# Shaping an antibody against a plasmid stabilization protein

The target is a plasmid stabilization protein from Coriobacteriales, possibly a single domain of it.

Target sequence: MAYAVELTEYAESFLLDNVTSERVLERIERSVEMLAEYPEAGPSYNPDYAAARPPFPCRYLPLSDTPFTLYYLTDDEAQLVTVFDIEWTAGDPRARFTFV

Starting antibody Fv, numbered sequentially along each chain: VH: QVQLKQSGPGLVQPSQSLSITCTVSGFPLNRSGVHWVRQSPGKGLEWLGVINSRNKESYNTPFTSRLSINKDNSKSQVFFKMNSLQSNDTAIYYCARAVTFSKGLFDYWGQGTLVTVSA VL: DILLTQSPVILSVSPGERVSFSCRASQSVSKRLHWYQQRTNGSPRLLIKYAFFSLSGIPSRFSGSGSGTDFTLSINSVESEDIADYYCQQVQSSSPTFGAGTKLELK

Computed backbone of the complex, before any changes:
């Protein structure tokens, strides 16, 4: 059963500030839509990763043909995927989750 | 492909109700919001409201008392109802799909329904 | 509501000329501004999303620029099929708003 998908304002702002290629934007859009069908496609983020602990349990999806990784939540009761952060895959882990 | 098809044009008497059905194909209604926009000579393009992928409605403030938007996901249909029409409600009414994660980026539009409210 | 002011109201140009459409917002919309084309008797057609990004299938002669309050849509060599009305739309606020449009016509 397909989930609804949304981006937080923070994640959307990251896209607008950092994505300059139509190809990369389209790839991110398709990946977000794919999460509607496969909300568990990204692995669970290690909650004990000391360099960048998430504020809540989450999943991530590296987009290998782009420089970016999606960070998202699933809510099975609401049937909702929320992409709450997007970051540079090769970036400093301490930049993750700074919106909280 | 993605299509939105609207029920035909209407002639409406003052103070009566308008109903338009938007039938969608090529996408499920639980993944995308469907918005309503009208176009009139006096006010141009004017956003009216939305029913989002999670069945939540939001309306532009001037219309909150007289507009309702509902849908049936299994029939791929969105239902627009506006009450108490007056002559300045004469317009072309569109349904439009929002891109999945955008608040109001409309990538596909219906053909429009001309609604004329008699003087 | 965020007011979008488009200018000029009408652009009259010869085929092959460069033309620019202006959209100014009453407050910052960042890059949350989109451009639509509407031909006579047609529905609006999304051309440019987020100020810069052309949709697939949009001719390369169309480009967008701007951020904050001042935005431009450009056609670098106008063709007869480009005769239409052009609208900007902001989605920064919860109630999207549109400009009044600019009509492109050929001399």
């Amino acid at each position: 059963m397909a989930y609804a998908v949304e981006l937080t304002e923070y994640a959307e702002s990251f896209l607008l500030d950092n994505v300059t290629s139509e190809r990369v934007l389209e790839r991110i859009e398709r990946s977000v839509e794919m999460l509607a069908e496969y909300p568990e496609a990204g692995p669970s983020y290690n909650p004990d990763y000391a360099a960048a602990r998430p504020p809540f349990p989450c999943r991530y999806l590296p987009l290998s043909d782009t420089p970016f990784t999606l960070y998202y939540l699933t809510d099975d009761e609401a049937q909702l995927v929320t992409v709450f952060d997007i970051e540079w895959t090769a970036g400093d882990p301490r930049a993750r989750f700074t919106f909280v | 492909q993605v299509q939105l098809k609207q029920s035909g044009p209407g002639l409406v008497q003052p103070s009566q109700s308008l109903s338009i059905t938007c039938t969608v194909s090529g996408f499920p209604l639980n993944r995308s919001g469907v918005h309503w926009v009208r176009q009139s000579p006096g006010k141009g393009l004017e956003w009216l409201g939305v029913i989002n992928s999670r069945n939540k409605e939001s309306y532009n403030t001037p219309f909150t008392s007289r507009l309702s938007i509902n849908k049936d996901n299994s029939k791929s249909q969105v239902f627009f109802k506006m009450n108490s029409l007056q002559s300045n409600d004469t317009a072309i009414y569109y349904c439009a799909r929002a891109v999945t994660f955008s608040k109001g980026l409309f990538d596909y539009w219906g053909q429009g329904t001309l609604v004329t409210v008699s003087a | 509501d965020i007011l979008l002011t488009q200018s000029p109201v009408i652009l009259s140009v010869s085929p092959g000329e460069r033309v620019s459409f202006s959209c100014r917002a009453s407050q910052s919309v960042s890059k949350r501004l989109h451009w639509y084309q509407q031909r006579t008797n047609g529905s609006p057609r999304l051309l440019i999303k987020y100020a810069f990004f052309s949709l697939s299938g949009i001719p390369s002669r169309f480009s967008g620029s701007g951020s904050g309050t001042d935005f431009t849509l450009s056609i670098n060599s106008v063709e007869s099929e480009d005769i239409a009305d052009y609208y900007c739309q902001q989605v920064q606020s919860s109630s999207p708003t549109f400009g009044a449009g600019t009509k492109l016509e050929l001399k």

Every structure and outcome here is a computer prediction, and none comes from an assay.

## Round 1

The first replacements are light Tyr50→Glu/Phe52→Tyr/Ser56→Asn, all in CDR-L2. The starting design cannot be placed reliably on the target, so the old residues have no known partners.

The variant ranks worse. Its placement is also uncertain, leaving no contacts to explain why, and the starting design remains the template for further changes.

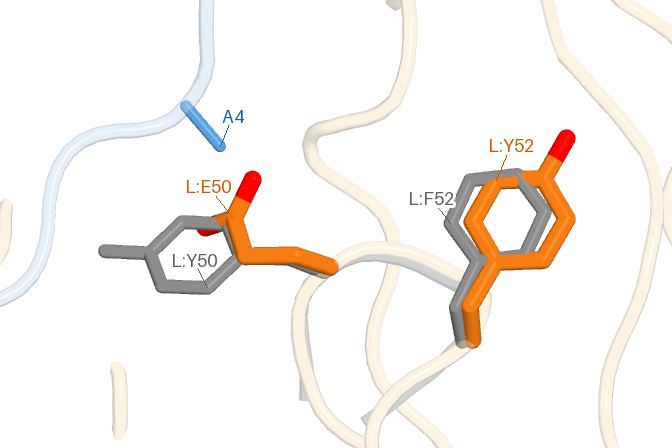
Light Tyr50→Glu/Phe52→Tyr near target Ala4, with the old binder laid onto the new pose, old side chains gray, new ones orange and target residues blue. Each close-up shows one of several predicted models, with close polar atoms joined by dashes; a bond that most other predictions lack is treated as absent in the text.

## Round 2

Heavy Ser53→Ile/Thr100→Ile and light Arg32→Leu/Ser54→Asn change residues in four loops, none with an established contact.

The set is predicted to be damaging and is dropped. It mostly trades polar groups for hydrocarbon, but without a dependable pose the cause is unknown.

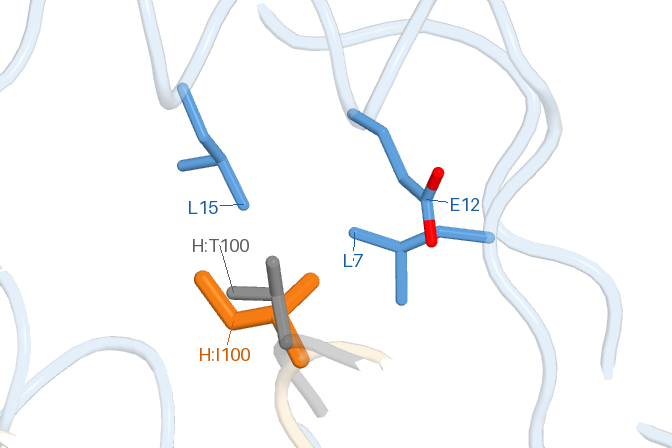
Heavy Thr100→Ile near target Leu7, Glu12 and Leu15, with the old binder laid onto the new pose.

## Round 3

Heavy Phe101→Gln and light Lys49→Asn/Tyr50→Val remove two aromatic rings and a positive charge, again with no known partners.

This design ranks worse than the template. It finds no clear position on the target, so the loss goes unexplained.

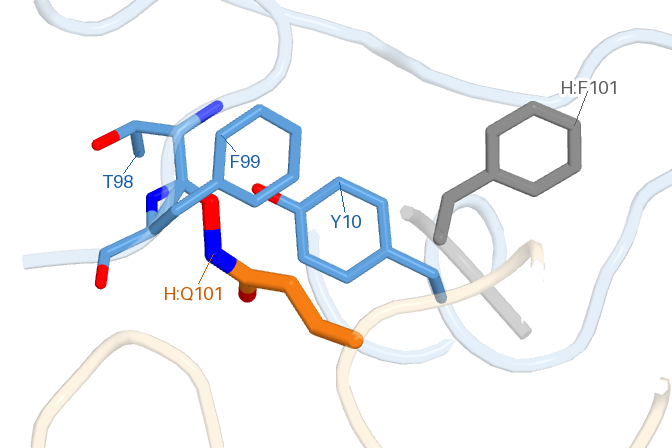
Heavy Phe101→Gln near target Tyr10, Thr98 and Phe99, with the old binder laid onto the new pose.

## Round 4

Light Phe53→Tyr/Ser54→Lys adds a hydroxyl and a positive charge to CDR-L2, whose contacts are still undefined.

The pair is predicted to be damaging, and the template stays. The binding mode remains too uncertain to suggest a reason.

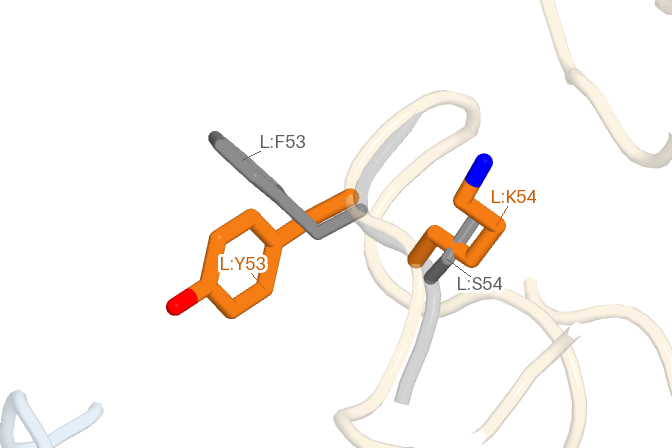
Light Phe53→Tyr/Ser54→Lys, with the old binder laid onto the new pose and no target residue close enough to draw.

## Round 5

Heavy Arg31→Thr/Phe101→Tyr shortens a CDR-H1 side chain and adds a hydroxyl in CDR-H3. Neither old residue has an identifiable partner.

The variant ranks far better and becomes the template. A credible pose emerges, with heavy Tyr101 resting against target Leu7 and Glu29 and hydrogen-bonding to the latter, while heavy Thr31 grazes target Ala2 and Tyr3. Tyrosine plausibly suits this mixed greasy and acidic patch, though losing the bulky arginine may help too.

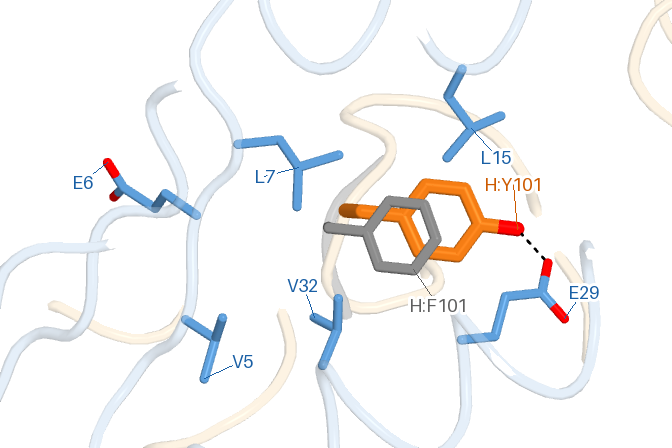
Heavy Phe101→Tyr among target Val5, Leu7, Glu29 and Val32.

## Round 6

Next come heavy Asn30→Thr/Ser53→Tyr and light Lys31→Arg/Lys49→Leu. Heavy Asn30 hydrogen-bonds to the backbone of target Ala2, and heavy Ser53 brushes target Ala4. Light Lys31 bonds to the backbone of target Leu16, while light Lys49, a framework residue, forms a salt bridge with target Glu29.

Together they are predicted to be highly damaging and are discarded. The pose is no longer reliable. Leucine cannot pair with a glutamate, and the larger tyrosine may crowd the target, but neither effect is isolated.

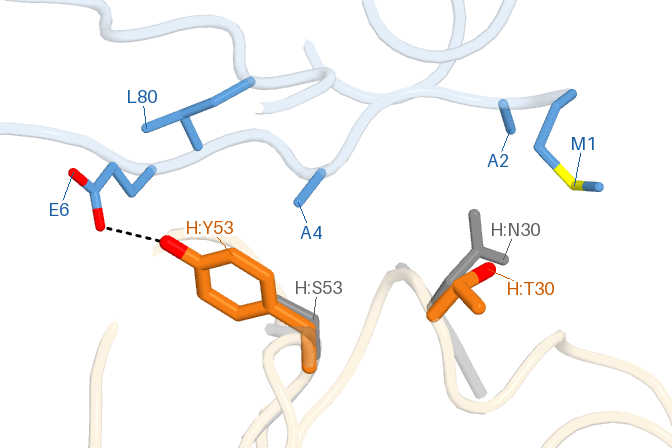
Heavy Ser53→Tyr/Asn30→Thr near target Met1, Ala2, Ala4, Glu6 and Leu80.

## Round 7

This round tries heavy Asn30→Arg/Tyr101→Pro and light Phe53→Leu. Heavy Asn30 bonds to target Ala2, heavy Tyr101 meets target Leu7 and Glu29, and light Phe53 lies across target Thr20, Ser21, Glu22 and Leu25.

The result ranks far worse, so the template holds. No convincing pose survives. Removing aromatic rings from separate parts of the interface is a likely cause, and proline also constrains the loop's backbone.

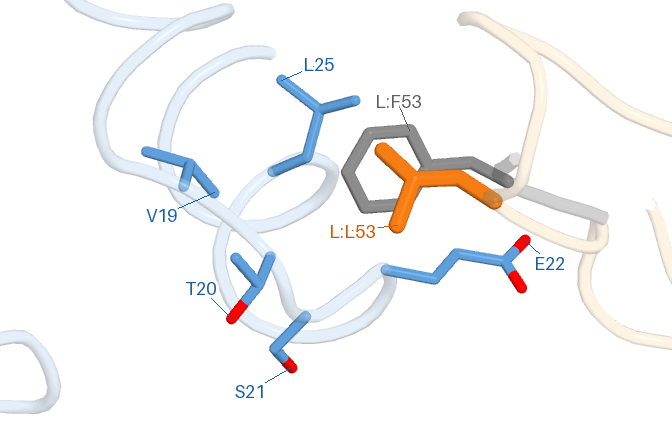
Light Phe53→Leu beside target Val19, Thr20, Ser21, Glu22 and Leu25.

## Round 8

The replacements are light Tyr50→Phe/Ser56→His. Light Tyr50 leans on target Leu16 and hydrogen-bonds to target Glu12, while light Ser56 only skims target Glu26.

The pair is predicted to be damaging and is not kept. Light Phe50 still meets target Leu16 but has no hydroxyl for Glu12, which bonds to heavy Ser102 instead. Light His56 gains contact and a hydrogen bond with target Glu26, while light Ser54 loses its backbone bond to target Glu22. The new bonds may not make up for the old ones.

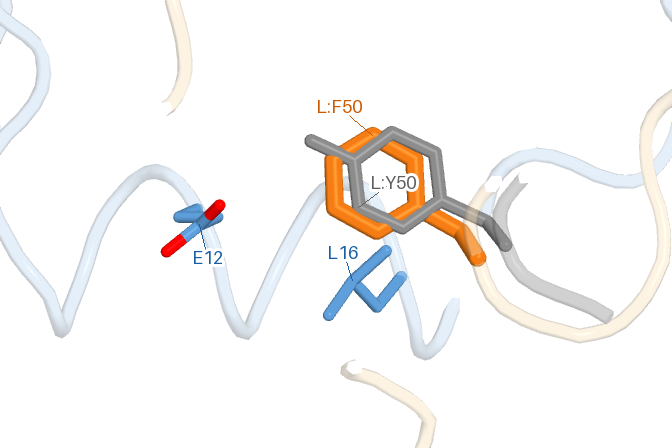
Light Tyr50→Phe beside target Glu12 and Leu16.

## Round 9

Light Tyr50→Arg/Ser54→Tyr alters the residue touching target Glu12 and Leu16, and the one whose backbone bonds to target Glu22.

This variant ranks far worse and is set aside. Its placement becomes uncertain. Arginine complements glutamate in charge, but it may fit target Leu16 less well than a ring does, or the new tyrosine may be too bulky.

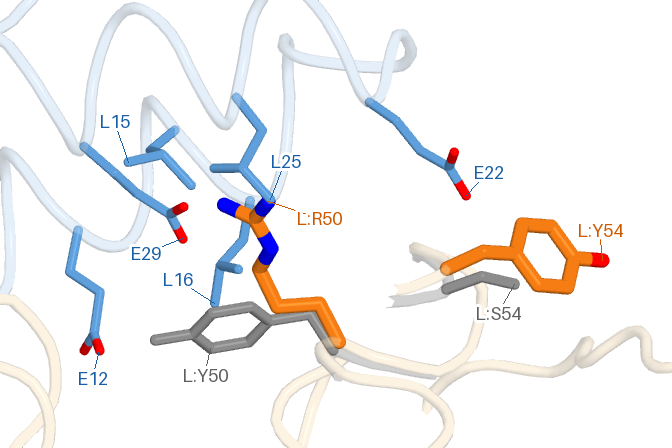
Light Tyr50→Arg/Ser54→Tyr laid onto the template's pose, near target Glu12, Leu16, Glu22 and Glu29.

## Round 10

Heavy Asn30→Thr/Ser32→Val/Leu105→Val changes the residue bonded to target Ala2's backbone and two with no persistent target contact.

The trio is predicted to be advantageous and forms the new template. Heavy Thr30 just reaches target Ala4, and neither valine makes a lasting contact. Instead, CDR-H3 engages differently: heavy Thr100 bonds to the backbone of target Val5, in a strand, and heavy Tyr101 pairs with that residue backbone to backbone. Heavy Tyr101 also leaves target Leu7 and switches its hydrogen bond from Glu29 to Glu33, while light Tyr50 loses its bond to target Glu12.

The gain is probably indirect, through better seating of the loop against the strand. It also suggests that heavy Asn30→Thr was not the main problem in round 6.

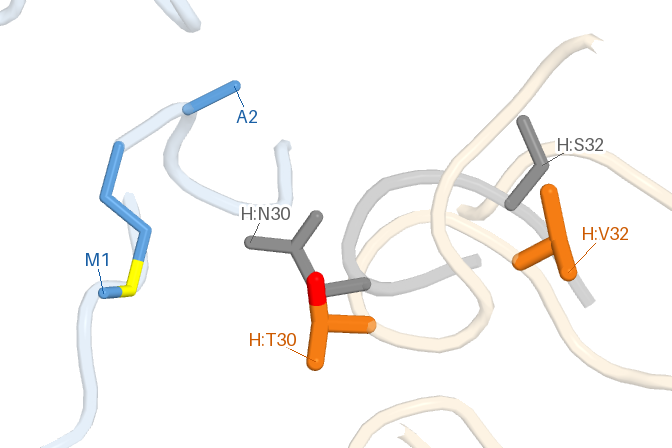
Heavy Asn30→Thr/Ser32→Val near target Met1 and Ala2.

## Round 11

In CDR-H3, the replacements are heavy Tyr101→Leu/Ser102→Gly. Besides pairing with target Val5, the tyrosine lies against target Glu29, Val32 and Glu33 and bonds to the last. The serine grazes target Glu29.

The design ranks far worse, leaving the template in place. Heavy Leu101 nestles among target Leu7, Ile28, Glu29 and Val32, heavy Gly102 brushes target Glu12, and light Tyr50 regains its bond there. However, the bonds to target Val5 and Glu33 vanish. Hydrophobic contact seems a poor substitute for them, and glycine may loosen the loop.

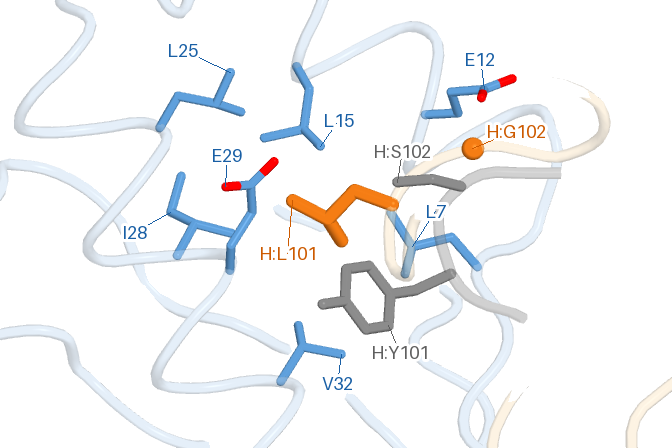
Heavy Tyr101→Leu/Ser102→Gly among target Leu7, Glu12, Ile28, Glu29 and Val32.

## Round 12

Heavy Thr31→Ser/Tyr101→Asn/Ser102→Thr is combined with light Arg32→Tyr. Heavy Thr31 skims target Ala2, Tyr3 and Ala4, while heavy Tyr101 and Ser102 sit as just described. Light Arg32 forms a salt bridge with target Glu12, bonds to Ser13 and rests on Leu16.

The prediction is strongly damaging, and nothing is carried forward. The antibody has no dependable pose, probably because both chains lose an anchor: asparagine lacks tyrosine's reach, and tyrosine lacks arginine's charge.

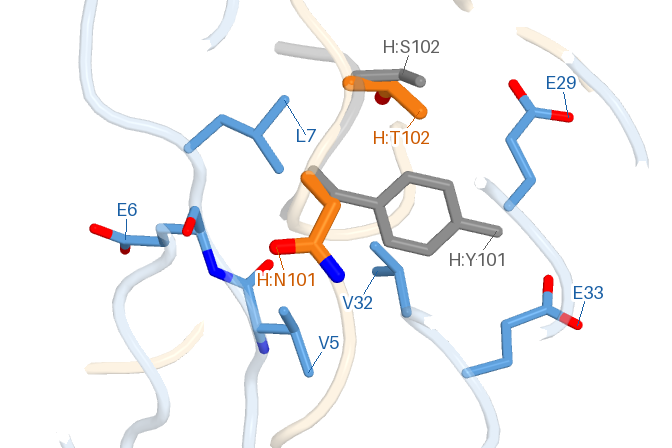
Heavy Tyr101→Asn/Ser102→Thr laid onto the template's pose, near target Val5, Glu29, Val32 and Glu33.

## Round 13

Light Lys31→Tyr/Lys49→Leu/Phe53→Thr replaces the lysines that engage target Leu16's backbone and Glu29, plus the ring covering target Val19, Ser21, Glu22 and Leu25.

The variant ranks far worse and is dropped. It cannot be placed with any certainty. As in round 6, both lysines are replaced, hinting that at least one matters, though threonine also covers much less surface than phenylalanine.

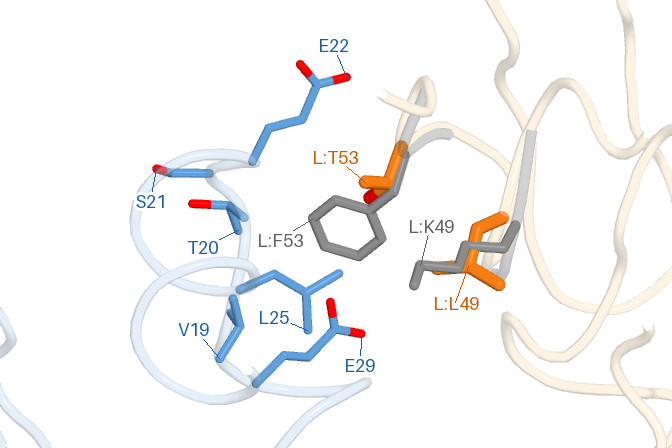
Light Phe53→Thr/Lys49→Leu laid onto the template's pose, near target Val19, Glu22, Leu25 and Glu29.

## Round 14

Heavy Ser102→Ala and light Phe52→Gly both shrink side chains. The serine has a glancing contact with target Glu29, and the phenylalanine rests against target Thr20.

This pair ranks better and joins the template. Heavy Ala102 has no lasting contact and light Gly52 only brushes target Glu22, but light Phe53 now reaches target Thr20. Removing one ring may let its neighbor settle in, although the alanine could contribute too.

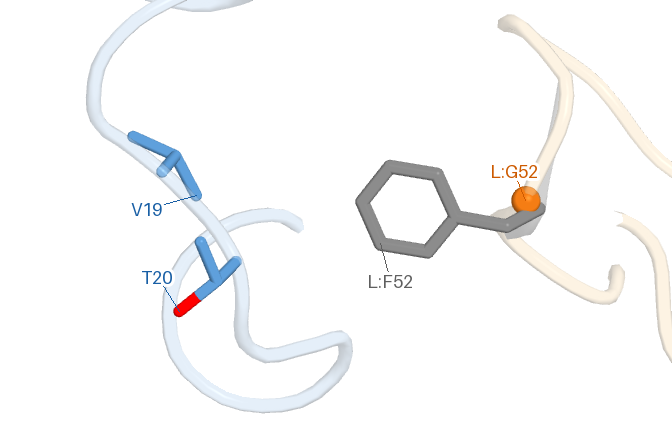
Light Phe52→Gly beside target Val19 and Thr20.

## Round 15

Heavy Gly33→Asp/Glu57→Thr/Val99→Arg/Ala102→Tyr spans all three heavy loops. None of the old residues touches the target consistently.

The set is predicted to be advantageous and becomes the template. Heavy Arg99 forms a salt bridge with target Glu33, and heavy Tyr102 lies against target Glu29 and hydrogen-bonds to it. Heavy Tyr101 trades contact with target Glu29 for closer contact with Val5, heavy Thr31 settles against target Ala2, and light Tyr50 bonds to target Glu12 again.

Giving the helix's glutamates more partners is the likeliest explanation. Heavy Asp33 and Thr57 make no stable target contact, so their contribution is unclear.

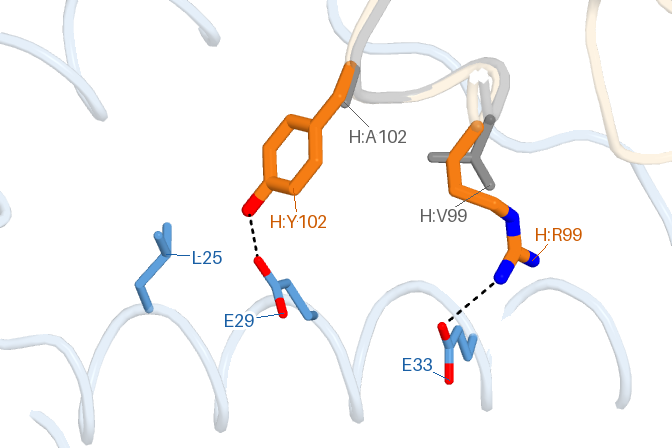
Heavy Ala102→Tyr/Val99→Arg beside target Leu25, Glu29 and Glu33.

## Round 16

Heavy Tyr101→His accompanies light Ser54→Arg. The tyrosine touches target Val5, Val32 and Glu33, bonding to Val5's backbone and to Glu33. The serine's backbone bonds to target Glu22.

The variant ranks worse, and the template is unchanged. Light Arg54 keeps the backbone bond and adds close contact and a salt bridge with target Glu22. Heavy His101 retains the backbone pairing and target Val32, but loses Glu33 and its snug fit against Val5. The smaller ring probably costs more than the salt bridge returns.

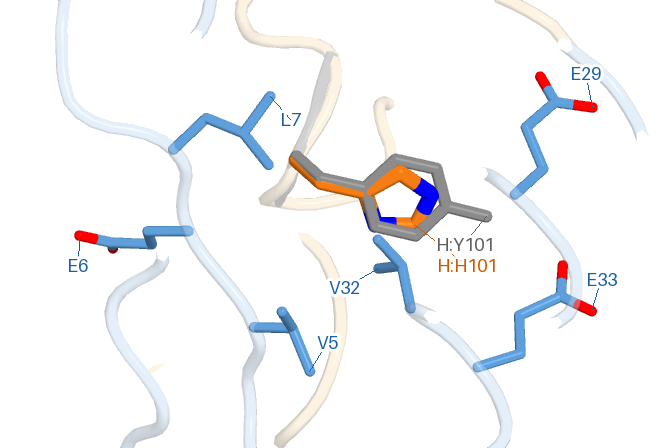
Heavy Tyr101→His among target Val5, Leu7, Glu29, Val32 and Glu33.

## The resulting design

The best design comes from round 15. It ranks far better than the start and has a confidently predicted interface. It carries heavy Asn30→Thr/Arg31→Thr/Ser32→Val/Gly33→Asp/Glu57→Thr/Val99→Arg/Phe101→Tyr/Ser102→Tyr/Leu105→Val and light Phe52→Gly.

Final sequence: VH: QVQLKQSGPGLVQPSQSLSITCTVSGFPLTTVDVHWVRQSPGKGLEWLGVINSRNKTSYNTPFTSRLSINKDNSKSQVFFKMNSLQSNDTAIYYCARARTYYKGVFDYWGQGTLVTVSA VL: DILLTQSPVILSVSPGERVSFSCRASQSVSKRLHWYQQRTNGSPRLLIKYAGFSLSGIPSRFSGSGSGTDFTLSINSVESEDIADYYCQQVQSSSPTFGAGTKLELK

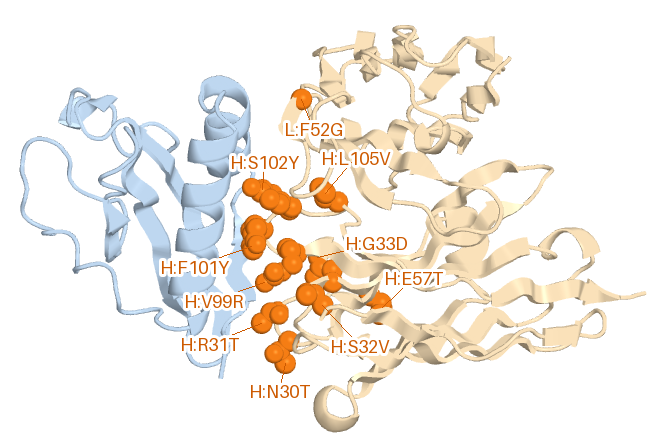
The whole final complex, with the target pale blue, the binder pale orange and side chains that differ from the start as orange spheres.

## What this target wants

The predictions favor positive charges and hydroxyls facing the target's glutamates. Heavy Arg54 and Lys103 pair with target Glu6, heavy Arg99 with Glu33, light Arg32 with Glu12 and light Lys49 with Glu29. Heavy Tyr102 and light Tyr50 add hydrogen bonds to target Glu29 and Glu12, respectively.

They also favor a CDR-H3 that grips the backbone of target Val5 through heavy Thr100 and Tyr101. Tyrosine at heavy 101 offers both a ring for target Val5 and Val32 and a hydroxyl for Glu33. On the light chain, they favor the ring of Phe53 over target Val19, Thr20, Glu22 and Leu25, perhaps helped by a small neighbor at 52, and Lys31 bonded to target Leu16's backbone.

Every variant that gives up heavy Tyr101 or light Arg32, Lys49, Tyr50 or Phe53 ranks worse, although each includes other changes. The predictions therefore argue against sacrificing these anchors, even when a salt bridge or extra hydrophobic contact is gained in return.